This site on a DUF6985 domain-containing protein from Olsenella poses a mixed chemical problem. Aromatic and aliphatic side chains lie among acidic and basic ones, so a binder must cover nonpolar surface while offering partners to the polar groups around it. The starting design is a 77-residue minibinder that meets the site mainly through its second helix.

Target sequence: MSSITREVWGRKLKLEVYPEGGKSQSDAQSLALERLCSAWDAVNKSASKLKEYCAKDGDGGDMENVFRYVTPRYLFLPKTQRKRTVALMCEYRFDPEHGIALVFENETLREIGLQDIIL

Starting binder: LLVPRATLERRLEENYEEAIAVLRMLAAGTGGESRPEKEQRLLRAQFRMRNIMRVLYPEELEGMDLDGFLEREAAAN

Here is the predicted structure of the unmutated complex.
């Protein structure tokens, strides 16, 4: 399993690359990852929407440091790539079983939810 | 007042074993299920397990190939 290192919300993180369907990335999965990496600002701009999502579970106003609640772990590449799709899969303090997925389609944040939304 | 370490470790082991048992049950599922439906169910089980284990056993899993372990457990019937 490969990994890449990127700055996410102000911190340099090693993210594992997880291609759905096993041992190697398809050309479509590789293109999706390459395009998001070339437009990585989309990931960093997602912080405000992520804080809004997490606010429903937190104790209120101090969501200043999202890393108190959310830990990015994987860049998940779905097998089906009708639109270029990459999901940032995160651990989530308030729902450890289901985690969080930030789903990017064509380098634009489409949805934040449980990891099941992309699995 | 502190929880004894052996009691905490037992609770973690019980959660780990239960989670592995669920993964094995899901991996053994066959029959009327289509191949894509089975693959989706196993993928979800693996991510659920990965999430649980990283939260419950962060130090015990350091340096372990967790992804490889879960893939082998999901493949085993």
């Amino acid at each position: 399993m490969s990994s890449i290192t990127r700055e996410v919300w102000g911190r340099k993180l090693k993210l594992e690359v997880y291609p759905e369907g096993g041992k190697s990335q398809s050309d479509a999965q590789s293109l999706a990852l390459e395009r998001l990496c070339s437009a990585w600002d989309a990931v960093n701009k997602s912080a405000s929407k992520l804080k809004e999502y997490c606010a429903k579970d937190g104790d209120g106003g101090d969501m200043e440091n999202v890393f108190r609640y959310v830990t990015p772990r994987y860049l998940f590449l779905p097998k089906t790539q009708r639109k270029r799709t990459v999901a940032l899969m995160c651990e989530y303090r308030f729902d450890p079983e289901h985690g969080i997925a930030l789903v990017f389609e064509n380098e634009t944040l489409r949805e934040i939810g449980l990891q099941d939304i992309i699995l | 007042l502190l929880v004894p370490r052996a009691t905490l470790e037992r609770r973690l082991e019980e959660n780990y074993e239960e989670a592995i048992a669920v993964l094995r049950m899901l991996a053994a599922g066959t029959g009327g299920e289509s191949r894509p439906e089975k693959e989706q169910r196993l993928l979800r089980a693996q991510f659920r397990m990965r999430n649980i284990m990283r939260v419950l056993y962060p130090e015990e899993l350091e340096g372990m190939d967790l992804d490889g372990f879960l893939e082998r457990e999901a493949a085993a019937n």

All structures and outcomes here are computational predictions, and none comes from an assay. Each trial makes substitutions in the binder and is compared with the parent sequence, the best design up to that point.

## Trial 1: N51Y and V55I

Together, N51Y and V55I score far above the parent sequence. Binder Asn51 hydrogen-bonds to the target's Gln115 and Glu97 backbone, whereas Tyr51 packs against the target's Cys90, Glu91, His98, Gly99 and Gln115. Ile55, like the valine before it, rests on target Pro96. The binder's N-terminal Leu2 and Val3 also gain packing, although its Arg48 loses a salt bridge and Arg50 a hydrogen bond. Broader packing may explain the gain, but neither substitution can take sole credit. Both are carried forward.

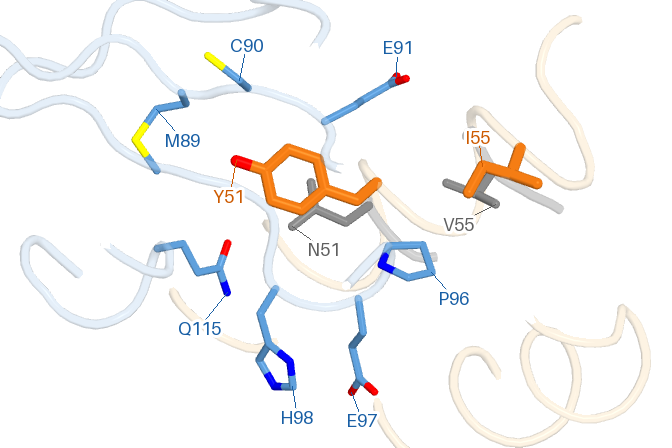
N51Y and V55I near target Glu91, Pro96 and Gln115, with old side chains gray, new ones orange and target residues blue. These views use one predicted model apiece and draw its polar contacts as dashes; the text goes by what most predictions agree on, which may be fewer bonds.

## Trial 2: F47S and R54K

F47S with R54K scores far below the parent sequence, with no reliable binding mode predicted. Binder Phe47 normally sits among the target's Tyr18, Tyr74, Phe76, Met89 and Leu119, a patch that serine is probably too small and polar to cover. Lysine keeps the charge of binder Arg54 but may not reproduce its bonds to target Glu91 and Tyr74.

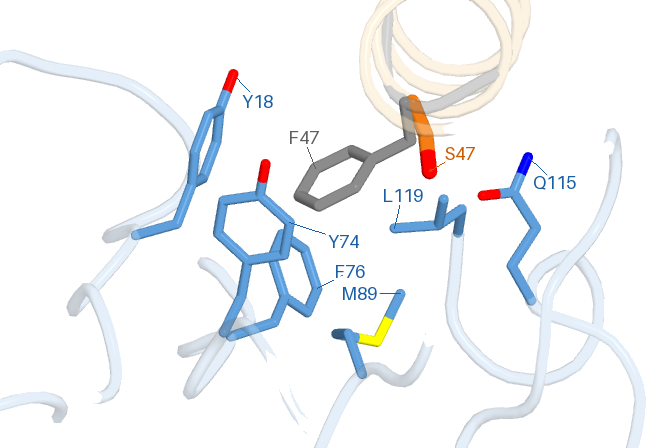
F47S overlaid on the parent pose, with target Tyr18, Phe76 and Met89.

## Trial 3: L43W and R44Q

The variant carrying L43W and R44Q scores far below its parent and cannot be placed with confidence. Tryptophan may crowd the space that binder Leu43 fills against target Tyr18, Glu20, Phe76 and Leu119. Glutamine lacks the charge that binder Arg44 pairs with target Asp116.

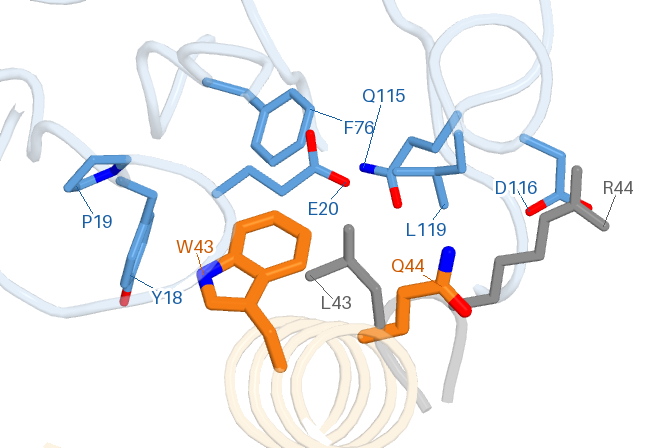
L43W and R44Q beside target Phe76, Asp116 and Leu119.

## Trial 4: F47Q and D67E

F47Q and D67E also score far below the parent sequence, leaving the pose uncertain. Glutamine substitutes a polar amide for the ring that covers the target's hydrophobic patch, a plausible cost. Lengthening binder Asp67 could also disturb its hydrogen bond to target Tyr18.

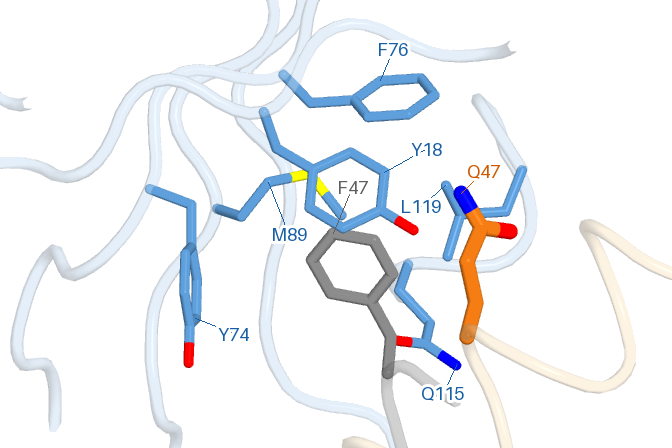
F47Q superimposed on the parent pose, among target Tyr74, Phe76 and Met89.

## Trial 5: N15R and R54E

With N15R and R54E, the design scores far below the parent sequence and has no dependable pose. Binder Asn15, in the first helix, had hydrogen-bonded to target Glu97. Reversing the charge at binder position 54 could turn a salt bridge with target Glu91 into repulsion, even though it removes a positive charge near target Arg73.

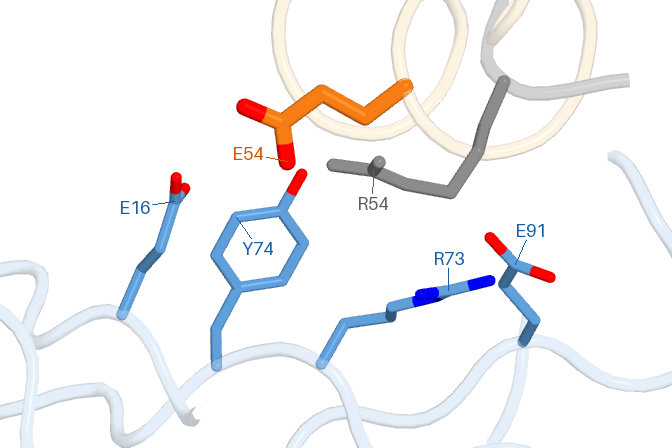
R54E laid onto the parent pose, near target Arg73 and Glu91.

## Trial 6: R44K and R50F

R44K plus R50F scores far below the parent sequence. Binder Lys44 still packs on target Leu119 but loses arginine's salt bridge to Asp116 and its backbone hydrogen bonds, suggesting that charge alone is insufficient. Binder Phe50 touches target Tyr74, where arginine also reached Tyr18. The pose shifts, and binder Asp67 loses its hydrogen bond.

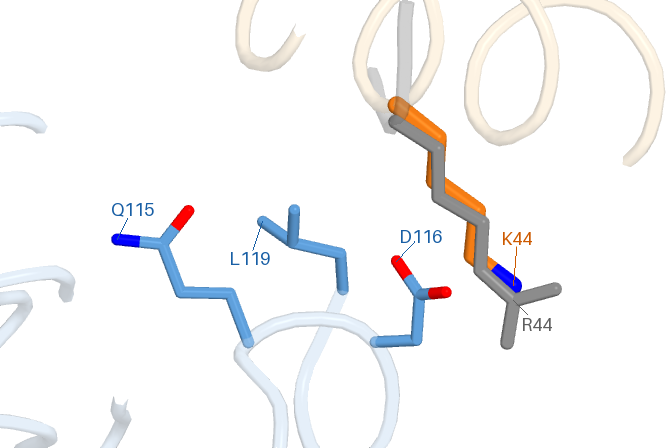
R44K beside target Gln115, Asp116 and Leu119.

## Trial 7: E39D and R44Q

Combining E39D with R44Q scores far below the parent sequence, and no credible complex emerges. Aspartate may be too short to keep binder Glu39's salt bridge with target Lys79, while glutamine again removes the charge facing target Asp116.

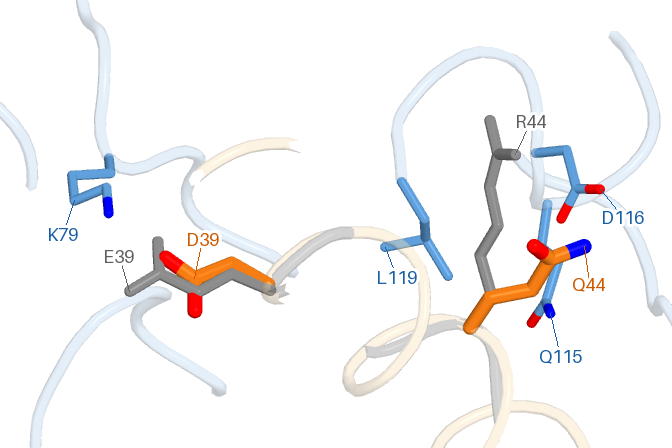
E39D and R44Q on the parent pose, with target Lys79 and Asp116.

## Trial 8: Y51N and L61F

Y51N with L61F scores above the parent sequence. Binder Asn51 gives up tyrosine's packing and restores hydrogen bonds to the target's Gln115 and Glu97 backbone. In a binder loop, Phe61 only grazes target Tyr74, where leucine had no steady contact. Binder Arg44 loses its salt bridge and a backbone hydrogen bond, so the contacts do not clearly explain the gain. Tyr51 is evidently dispensable in this setting. This variant, which retains Ile55, becomes the parent sequence.

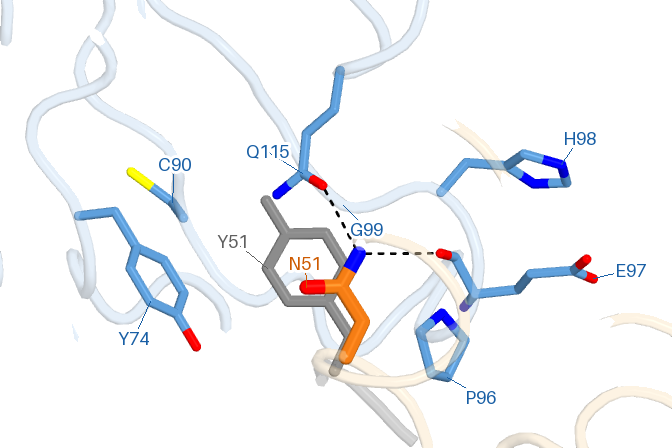
Y51N near target Glu97, Gly99 and Gln115.

## Trial 9: R50V and N51Q

R50V and N51Q together score far below the new parent sequence. Binder Val50 loses arginine's packing on target Tyr18 and Tyr74. Binder Gln51 still bonds to target Gln115, but its backbone partner switches from Glu97 to Cys90. The binder's salt bridge to target Lys79 disappears too, suggesting a wider disturbance.

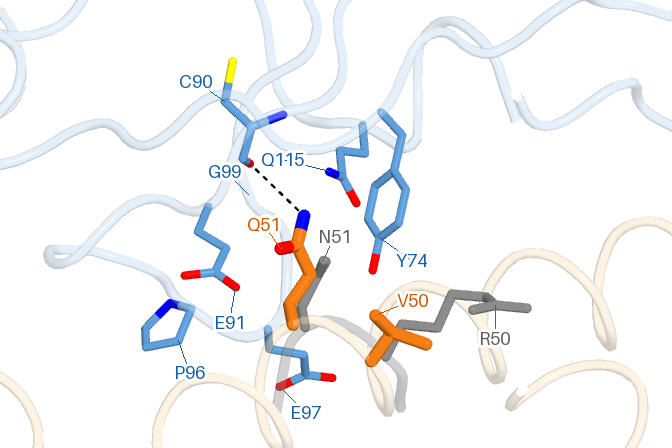
R50V and N51Q with target Tyr74, Cys90 and Gln115.

## Trial 10: R11A and R48I

The R11A and R48I variant scores far below the parent sequence, without a trustworthy pose. In the parent, binder Arg11 forms a salt bridge with target Glu97, and Arg48 forms one with target Asp116. Nonpolar replacements probably leave this acidic region short of partners.

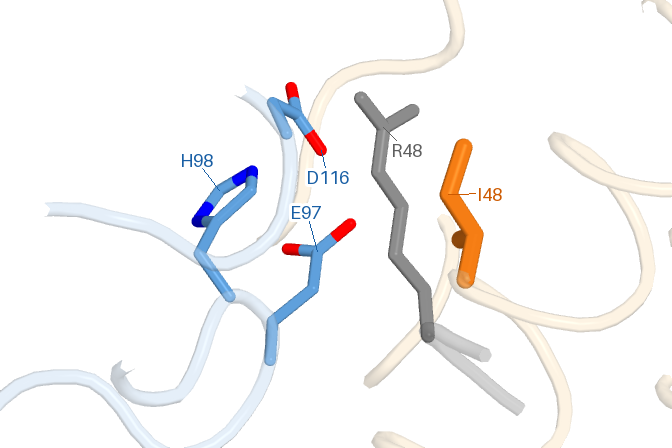
R48I overlaid on the parent pose, near target Glu97, His98 and Asp116.

## Trial 11: R44A and D67V

R44A with D67V scores far below the parent sequence, and its placement is unresolved. Alanine cannot supply binder Arg44's hydrogen bonds to the backbone of target Asp116 and Leu119. Valine likewise cannot replace binder Asp67's bond to target Tyr18.

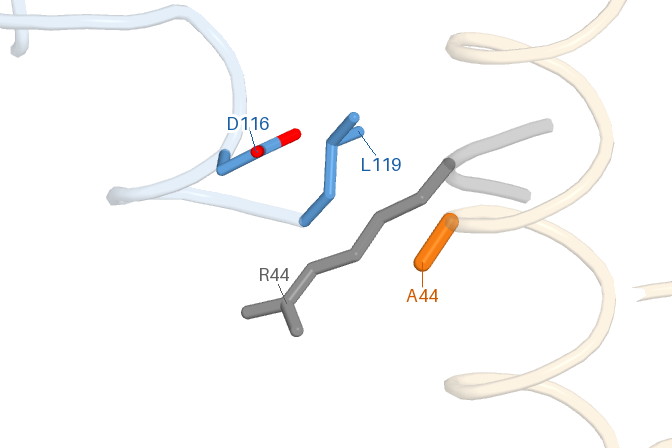
R44A beside target Asp116 and Leu119.

## Trial 12: R48T and R50L

Paired, R48T and R50L score far below the parent sequence. Binder Leu50 preserves packing on both target tyrosines. Binder Thr48 gains a hydrogen bond to target Gln115 but loses arginine's contacts with His98 and Asp116. The binder's Arg44 and Arg54 gain salt bridges, which apparently do not compensate, while its Asn15 and Asp67 lose hydrogen bonds.

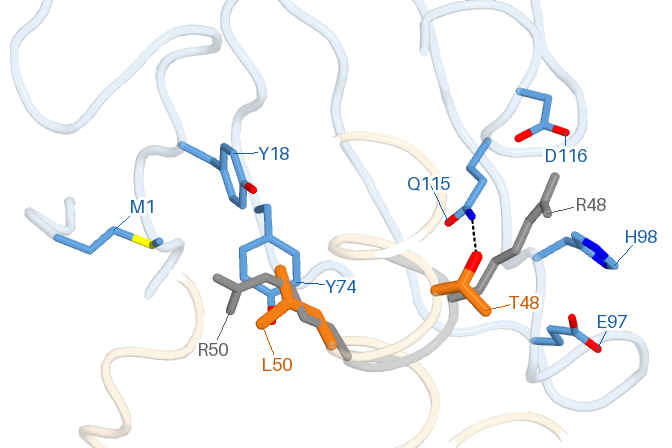
R48T and R50L with target Tyr18, Tyr74, Gln115 and Asp116.

## Trial 13: F47W and I55V

F47W and I55V score about level with the parent sequence, which stays in place. Binder Trp47 contacts the same target residues as phenylalanine, suggesting that the patch accepts a larger ring. However, binder Gln40 and Leu43 lose some packing, and Val55 only brushes target Pro96, so gains and losses may cancel.

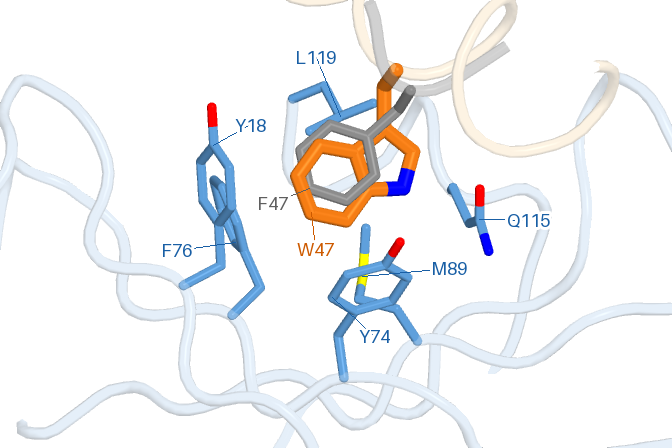
F47W among target Tyr18, Tyr74, Phe76, Met89 and Leu119.

## Trial 14: F47M and R48S

F47M combined with R48S scores far below the parent sequence and yields no convincing pose. Methionine is hydrophobic but lacks a flat ring to set against the target's aromatics. Serine also removes the charge facing target Asp116, so either could be responsible.

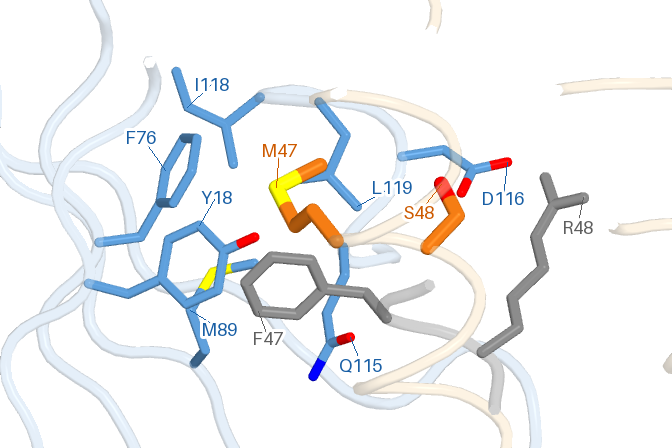
F47M and R48S laid onto the parent pose, near target Phe76, Met89 and Asp116.

## Trial 15: N15R and L43Y

With N15R and L43Y, the design scores far below the parent sequence. Binder Arg15 turns a hydrogen bond with target Glu97 into a salt bridge, but Tyr43 keeps only target Glu20 of leucine's packing partners. Salt bridges to target Lys79 and Glu91 also vanish. A poorly fitting ring at binder position 43 is a plausible cause.

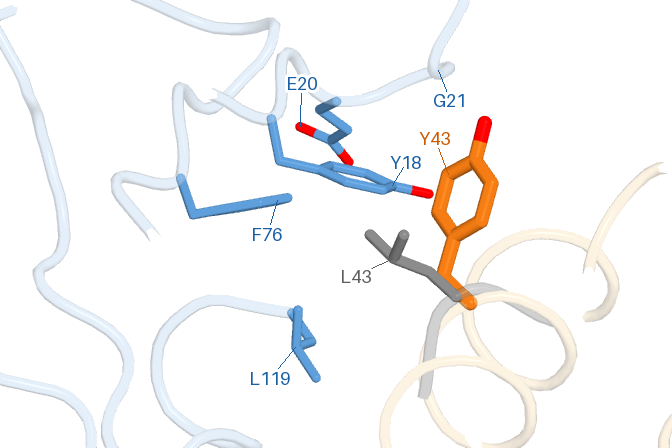
L43Y near target Tyr18, Glu20, Phe76 and Leu119.

## Trial 16: L2D and E39P

L2D and E39P score below the parent sequence. Binder Asp2 gains a salt bridge to target Arg93 but drops leucine's packing on Phe94. Binder Pro39 gives up the salt bridge to target Lys79 and may strain the second helix.

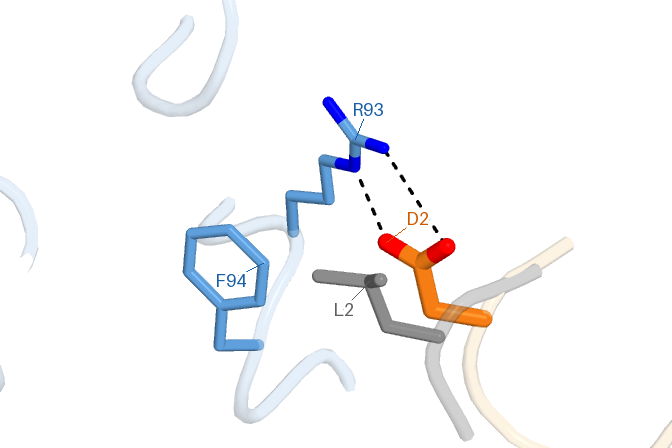
L2D beside target Arg93 and Phe94.

## Trial 17: R11E and D67E

R11E with D67E scores about the same as the parent sequence and is not carried forward. Binder Glu11 replaces a salt bridge with like charge beside target Glu97, while Glu67 keeps the hydrogen bond to target Tyr18 and adds packing. This tolerance suggests that the substitutions at binder positions 47 and 48 drove the losses in trials 4 and 10.

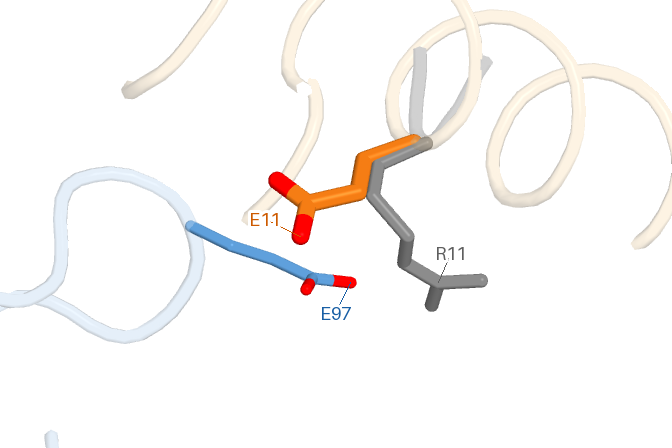
R11E beside target Glu97.

## Trial 18: N51D and R54M

N51D and R54M score on a par with the parent sequence, which is retained. Binder Asp51 keeps the bond to target Gln115 but loses the one to the Glu97 backbone. Binder Met54 still packs on target Arg73 and Glu91 without arginine's polar bonds. Relief of repulsion from Arg73 may offset those losses.

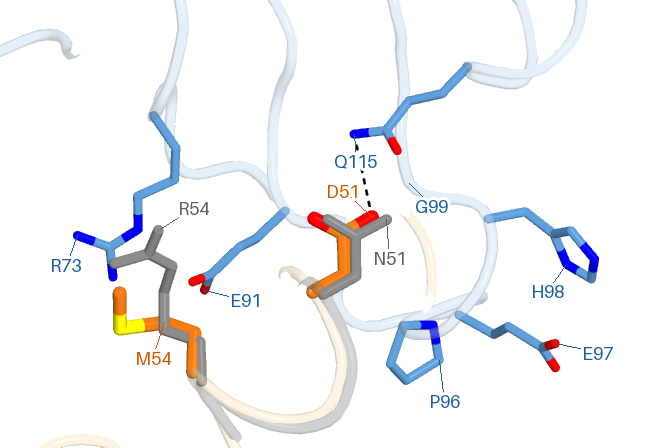
N51D and R54M with target Arg73, Glu91 and Gln115.

## The resulting design

The best design comes from trial 8. It differs from the start only by V55I and L61F, scores far above it, and has a confidently predicted interface.

Final binder: LLVPRATLERRLEENYEEAIAVLRMLAAGTGGESRPEKEQRLLRAQFRMRNIMRILYPEEFEGMDLDGFLEREAAAN

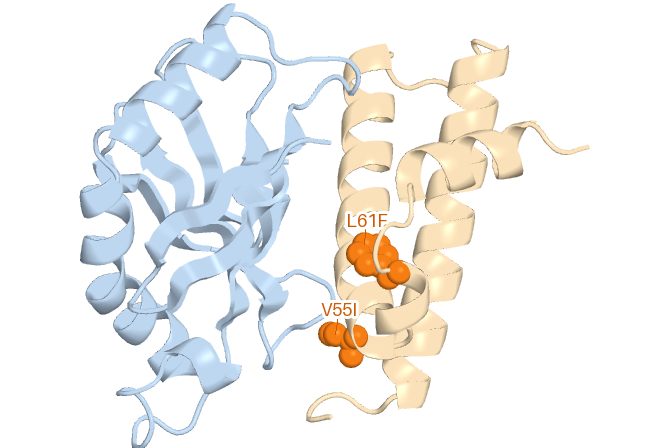
The final complex, with the target pale blue, the binder pale orange and side chains that differ from the start as orange spheres.

Because every trial pairs substitutions, preferences at single positions are inferences. The predictions favor a second helix with an aromatic ring at binder position 47 and leucine at 43, covering the target's patch around Tyr18, Phe76 and Leu119. They favor keeping binder Arg44 for the backbone of target Asp116 and Leu119, Arg48 for the Asp116 side chain, Arg50 along the target's tyrosines, and Glu39 opposite target Lys79.

Binder Asn51 suits target Gln115, though tyrosine and aspartate also appear in well-scoring variants. Ile55 supplies nonpolar packing on target Pro96, while any benefit from Phe61 remains unexplained. Binder positions 11 and 67 can accept glutamate together, and position 54 accepts methionine alongside Asp51. The predictions argue against small or polar residues at binder position 47, bulky rings at 43, and replacing the arginines at 44, 48 or 50.